Nanobody design against PTS system transporter subunit IIA

The target was PTS system transporter subunit IIA from Lactobacillaceae.

Target sequence: MNNVANFVDVVTAFDIDADSKEEAIKAVITKLDAAGKLLDKEKFQADVFAREAELPTYIGFGFGLPHSQSDYVKDATIGIGKLTHPVEWNDGKKADFIFLIAVPYGGKENTHLKILANLSRLLMHDDFRDKLRSTSETEVRDLLMASQNPHRSE

Starting nanobody, numbered sequentially along the chain: DVQLVESGGGLVQPGGSLRLSCAASGDIYTIYLAGWYRQAPGKQRELVATILSNGSADYADSVKGRFTISRDNAKNTVYLQMNSLRPEDTAVYYCNADIRPRSGTIDDYWGQGTLVTVSS

A model of the two together, with the target as the first chain:
Amino acid sequence: MNNVANFVDVVTAFDIDADSKEEAIKAVITKLDAAGKLLDKEKFQADVFAREAELPTYIGFGFGLPHSQSDYVKDATIGIGKLTHPVEWNDGKKADFIFLIAVPYGGKENTHLKILANLSRLLMHDDFRDKLRSTSETEVRDLLMASQNPHRSE
Amino acid sequence: DVQLVESGGGLVQPGGSLRLSCAASGDIYTIYLAGWYRQAPGKQRELVATILSNGSADYADSVKGRFTISRDNAKNTVYLQMNSLRPEDTAVYYCNADIRPRSGTIDDYWGQGTLVTVSS
């Protein structure tokens, strides 16, 4: 068991058959809610879309990182979504993999920022992306948990 | 031979403003996620703000509303506009960026830091 101080729960949603970014995000949020991670599914969804509307969370390489720090999150969680086909995320750039970051207020300071930066850094490495794209849904949680380290910005 | 160099630090009174720059030099193909960190004397380095290649930005709670991160991809430069500065903002500020060189793999790079002192 990994006891790293900044670990969060992981929920997975593979084989998402969505035609848009919005449908893909909703599918992951539905899994978070089914796992008991949200206090209010629709209000959390609105918070995520409000942040996404500021500027799309496309980080490159087919990945989107929709996120919100929200009053409607019970437990800090990463929702890992894998789509059956890529959908538009940012000005002609498509994503087929999503890391949805759900963080409550009042938790550890700047958890949302630490998670975003740590995931972005991991996803920039070719070898990590190759492992991620070849890993099964049942193993992806363990892959992410084993790869998560405290960020130097503690 | 990719390098990040911060500039724009200095001494400023509380309530003042500074703009930090982080210029990336060398054979650069793309800058992906970039960010500003700070380290006050005797404290651990902390993340202040991040910016994605498309300008999408996120902030630490302590600076949200006062600081603005931005970037100019044509100049390979990342900025931090710091307004309404407080004594607790005193720190060495470092930029960090995930960079793909034109030849090679993506890696993260750090600047040397620029000192910001907020004191009356």

Every statement about binding here was inferred from computed structures, and nothing was measured.

The first step, I28->V/L33->F in CDR1, was predicted to strengthen binding. Position 28 made no steady contact with either side chain. L33 had rested against target S120, whereas F33 also covered L116 and A117 on the same helix, although the binder's D98 lost its salt bridge to target R121. The broader nonpolar contact was the likely benefit, but the mutations were not tested separately. Both entered the working design.

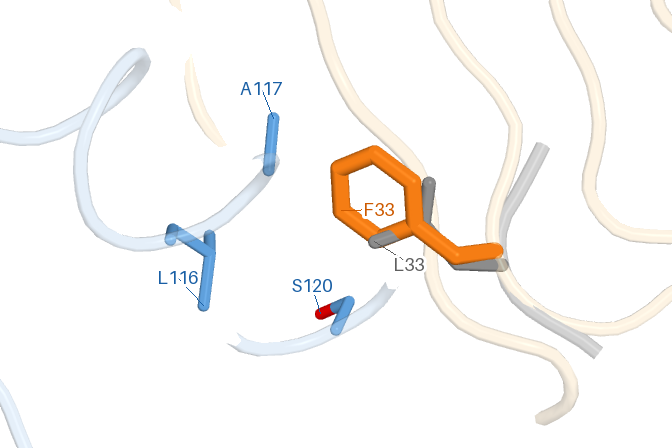
L33->F beside target L116, A117 and S120, with the old side chain in gray, the new one in orange and target residues in blue. Only one of the repeated predictions is pictured each time, with dashes for its possible hydrogen bonds; the text goes by what most predictions agree on, which may be fewer bonds.

With I106->P in CDR3, predicted binding was stronger. The isoleucine had touched target F61 and M124, and the proline kept only M124. Elsewhere, binder D98 regained its salt bridge to R121 and T50 settled against target L113, while binder D61 lost a backbone hydrogen bond to target N110. Proline restricts the backbone, so it may have held CDR3 in a shape that suited the neighboring contacts. It was carried forward.

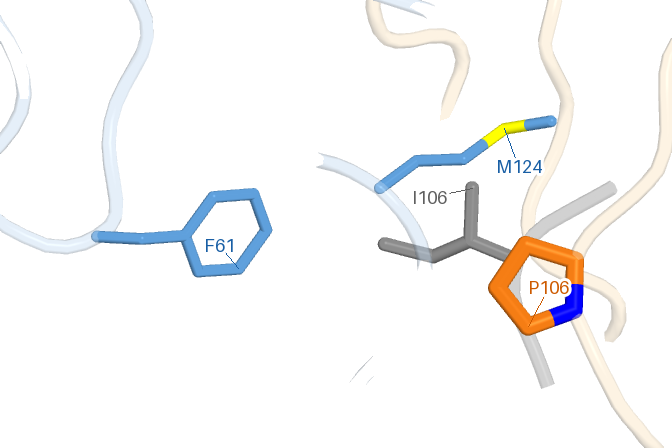
I106->P with target F61 and M124.

F33->Y in CDR1 made predicted binding much weaker, and the binder could no longer be placed on the target with confidence. The phenylalanine had lain against target L116, A117 and S120. Tyrosine adds only a hydroxyl, which may have lacked room or a hydrogen-bonding partner there, though no reliable contacts were available to confirm this. F33 stayed.

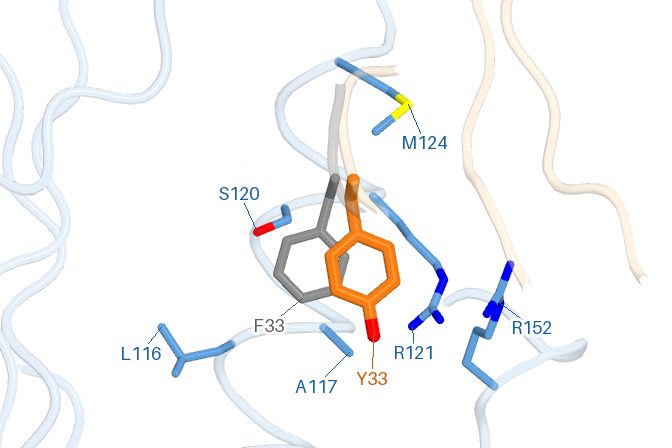
F33->Y with target L116, A117, S120, R121, M124 and R152.

The next step paired CDR2 and CDR3 mutations, A57->W/N96->R, and was predicted to weaken binding greatly. A57 had hydrogen-bonded to target R51 through its backbone, and N96 to target R121. The binder shifted, with W57 lying against H151, R152 and S153 near the target's C-terminus and R96 bonding to S120 instead. Binder F33 also lost target L116, and L52 lost target T57. Either the bulky tryptophan or a positive charge introduced near R121 could have displaced the binder, and neither was kept.

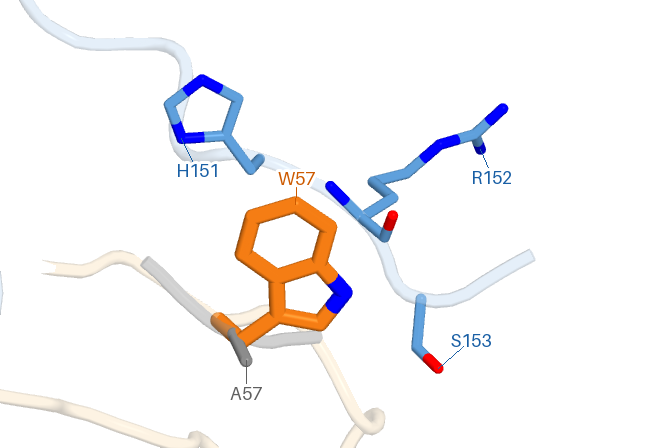
A57->W with target H151, R152 and S153, the old binder laid onto the new pose.

Y32->F in CDR1 gave stronger predicted binding. The tyrosine had contacted target F61 and M124. Phenylalanine kept both and added I59, S120 and L123, while the binder's R100 came to rest against F61. Removing the hydroxyl probably let the ring sit more fully in this largely hydrophobic patch between a target loop and helix. The working design now carried V28, F32, F33 and P106.

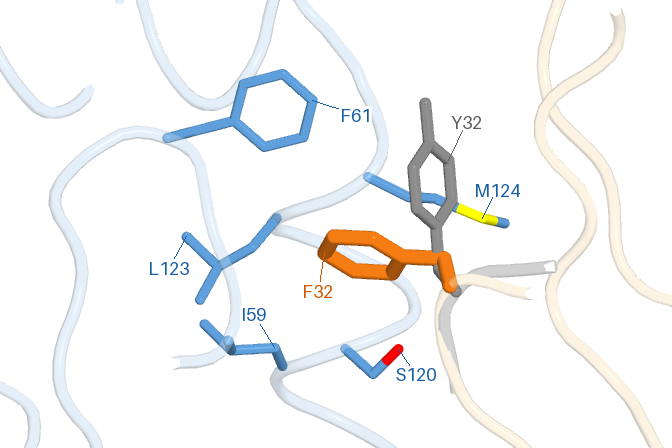
Y32->F among target I59, F61, S120, L123 and M124.

Predicted binding was far weaker after P106->T in CDR3. The proline had sat against target M124, but the threonine variant yielded no trustworthy binding arrangement. Threonine frees the backbone and brings a hydroxyl to a nonpolar contact, and either change might have unsettled the loop. The proline was retained.

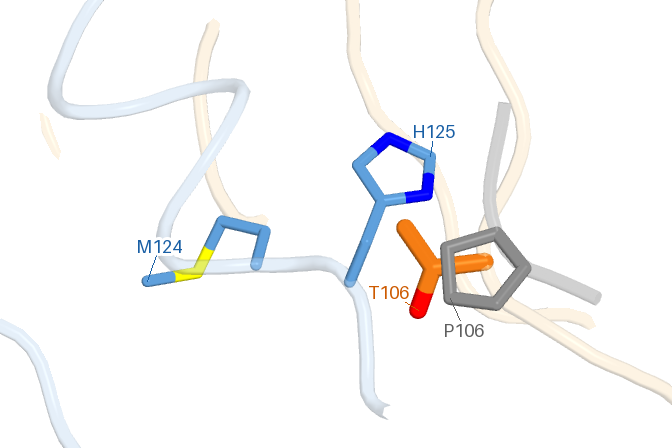
P106->T with target M124 and H125.

In CDR2, S56->P was predicted to weaken binding. The serine had hydrogen-bonded to target R51 and to the backbone of target L55. Proline offered only nonpolar contact with L55, and the binder's L52 lost its hold on target I59. This site appeared to need a small polar group more than a hydrophobic one, and S56 remained.

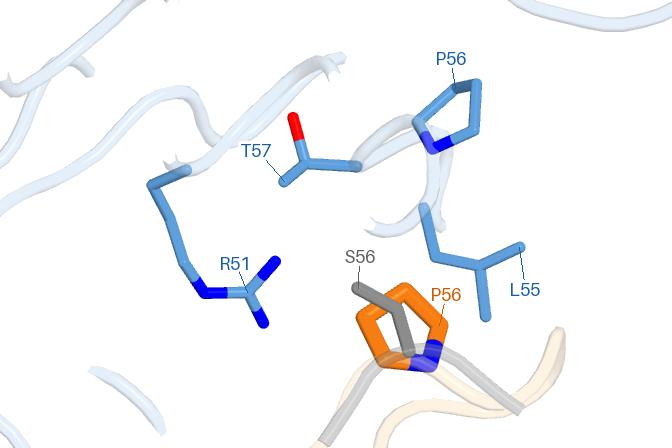
Binder S56->P with target R51, L55, P56 and T57.

F33->N/N96->Y, in CDR1 and CDR3, left predicted binding much weaker, with no dependable placement of the binder. The pair removed both the ring that covered target L116, A117 and S120 and the amide that bonded to target R121. Both losses were plausible causes, but this step could not separate them, and the working design was unchanged.

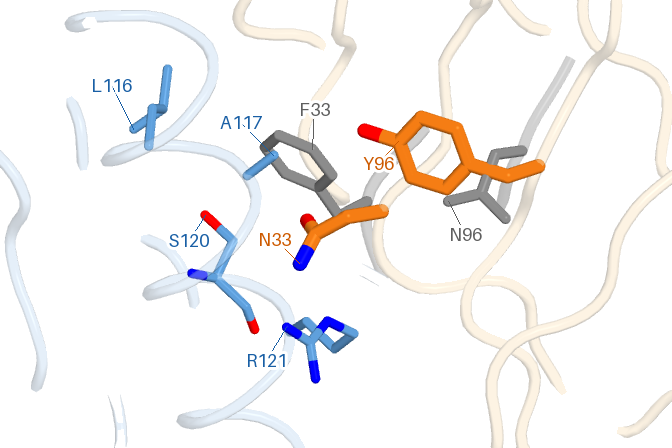
F33->N/N96->Y with target L116, A117, S120 and R121.

D98->T in CDR3 weakened predicted binding sharply. The aspartate had formed a salt bridge with target R121, a hydrogen bond with S120 and a contact with M124. Threonine preserved only the M124 contact. Binder Y37 picked up a hydrogen bond to R121, but F32 lost target L123, and R100 left target F61 and came near the like-charged target R129. A neutral side chain apparently could not replace the carboxylate beside R121, so D98 stayed.

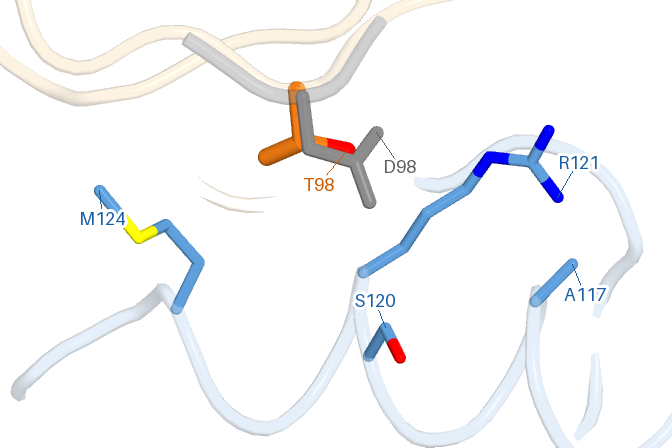
D98->T with target A117, S120, R121 and M124.

Predicted binding was also much weaker with G55->I in CDR2. The glycine had only grazed target L55, and isoleucine merely brushed L55, P56, Y58 and N90. Binder S53 gained contact with target I59 and R100 gained a salt bridge to target D126. However, binder F32, F33 and L52 lost target L123, L116 and T57, respectively. Glycine may have allowed a CDR2 turn that a branched residue distorted, loosening the hydrophobic contacts. The mutation was dropped.

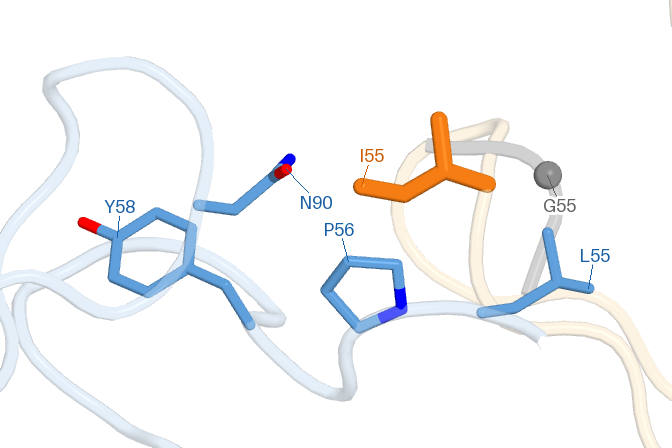
Binder G55->I with target L55, P56, Y58 and N90.

S56->L in CDR2 was predicted to weaken binding by a wide margin. Leucine lay against target R51, L55 and T57, but could make neither of the serine's hydrogen bonds. Binder L52 lost T57, and F32 lost target L123. As with proline, nonpolar contact did not seem to repay the lost bonds, and the extra bulk may have crowded L52. Serine was kept.

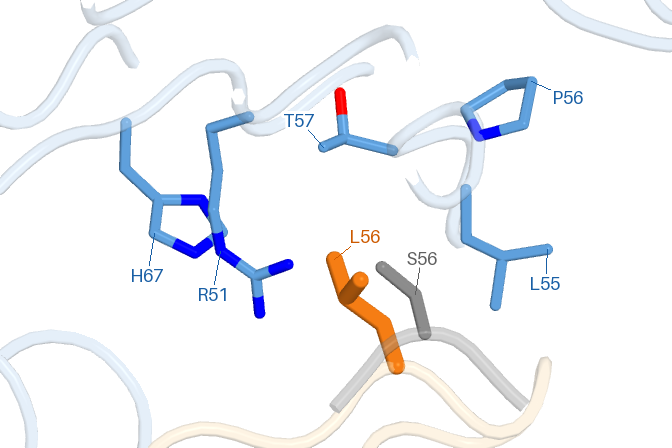
Binder S56->L with target R51, L55, P56, T57 and H67.

D107->E in CDR3 left predicted binding about the same. Both side chains made only glancing contact with target M124. Lengthening an acidic residue at the edge of the interface, with its charge intact, seemed to matter little, and the working design kept D107.

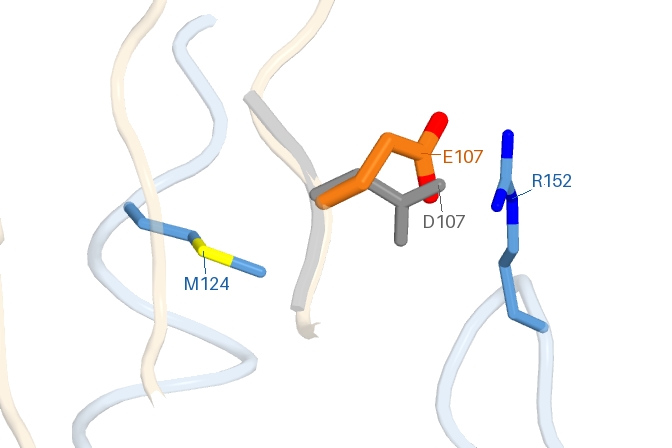
D107->E with target M124 and R152.

For P106->M in CDR3, predicted binding was far weaker. Methionine kept the proline's contact with target M124 and reached H125, but the binder shifted. Its F33 gained contact with target R121 and N54 bonded to the backbone of target Y58, while F32 lost target I59, S120 and L123. Isoleucine, threonine and methionine had all fared worse than proline, which suggested that its compact, constrained shape mattered more than reach. P106 stayed.

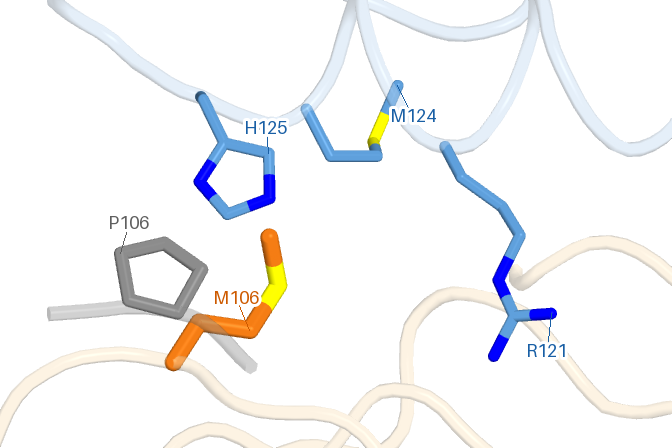
P106->M with target R121, M124 and H125.

The combination S56->V/N96->F, in CDR2 and CDR3, was predicted to weaken binding substantially. Valine touched target L55 without the serine's hydrogen bonds, and F96 made no steady contact in place of the bond to target R121. Framework L47 gained target K114, but binder L52 lost target T57, D58 lost its close fit against target H67, and D98 lost its bond to target S120. Polar anchors were removed at two sites, so the cost could not be assigned to one mutation. Neither was adopted.

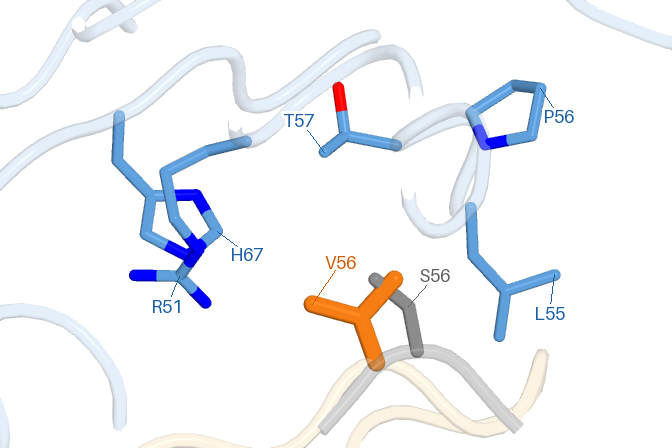
Binder S56->V with target R51, L55, P56, T57 and H67.

A57->L/D98->S, also in CDR2 and CDR3, gave much weaker predicted binding. L57 had no steady contact, losing the alanine's backbone bond to target R51. S98 still touched target M124 but engaged neither R121 nor S120. Binder F32 lost target I59 and L123, and F33 lost L116. The result agreed with the earlier cost of neutralizing D98, although the leucine may have contributed too. Both were discarded.

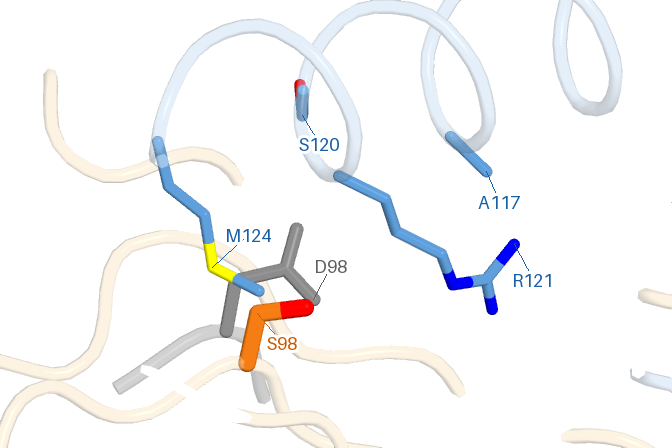
D98->S with target A117, S120, R121 and M124.

Two CDR3 mutations, N96->Y/D107->K, were together predicted to weaken binding greatly. Y96 only skimmed target R121, where asparagine had made a hydrogen bond. D107 had grazed target M124, and K107 instead grazed E154 without forming a salt bridge. Binder D98 lost its salt bridge to R121, and R100 lost target F61. The pair appeared to disrupt the polar network around R121 and was not carried forward.

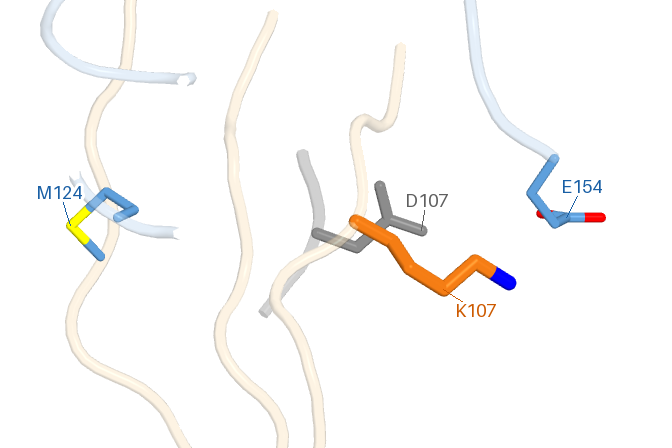
D107->K with target M124 and E154.

With N96->Y alone, predicted binding was weaker. The tyrosine again traded a hydrogen bond for marginal contact with target R121, and binder D98 and D108 both lost their salt bridges to that arginine. The small amide probably helped position R121 for the two acids in a way that a bulky ring could not. The decline was smaller than in the preceding step, suggesting that D107->K had added a cost of its own there. N96 was retained.

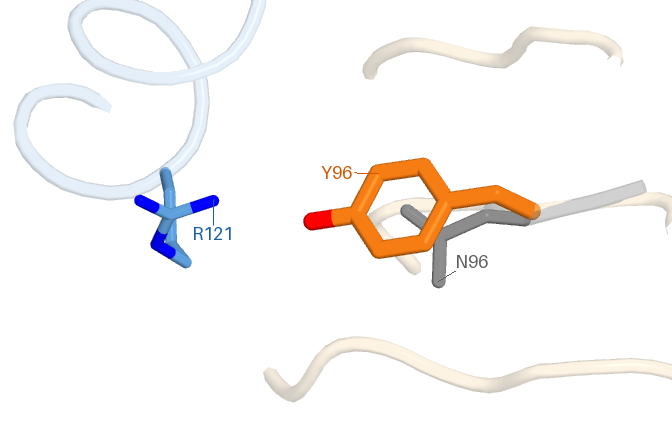
N96->Y with target R121.

The best design overall carried I28->V/Y32->F/L33->F/I106->P. Its predicted binding was far stronger than that of the starting nanobody, and its interface was modelled with confidence.

Final nanobody sequence: DVQLVESGGGLVQPGGSLRLSCAASGDVYTIFFAGWYRQAPGKQRELVATILSNGSADYADSVKGRFTISRDNAKNTVYLQMNSLRPEDTAVYYCNADIRPRSGTPDDYWGQGTLVTVSS

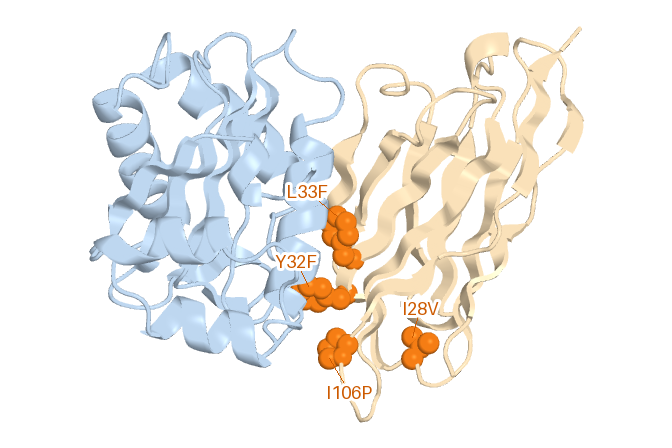
The whole final complex, with the target in pale blue, the binder in pale orange and the side chains that differ from the start as orange spheres.

The predictions favored a binder with a hydrophobic center held between two polar anchors. In the center, phenylalanine at binder position 32 suited target I59, F61, S120, L123 and M124, and phenylalanine at 33 suited L116, A117 and S120. Tyrosine was less favorable at both. Proline was the preferred residue at 106, against target M124. Binder L52 against target T57 and I59, and L47 and T50 against target L113, extended this surface, though those positions were never varied.

One anchor was target R121, which favored the small amide of binder N96 together with the negative charges of D98 and the unvaried D108. The other was target R51, held by the S56 hydroxyl, the A57 backbone and a salt bridge from the unvaried D58, next to a glycine at binder position 55. The predictions argued against neutralizing D98, making position 56 nonpolar, or adding bulk at 55 or 96. Large residues at 57 and lysine at 107 also looked unfavorable, but were seen only alongside other mutations, while glutamate at 107 was tolerated. Extra contacts at the rim generally brought no predicted benefit when they came at the expense of these anchors or the fit of the two phenylalanines.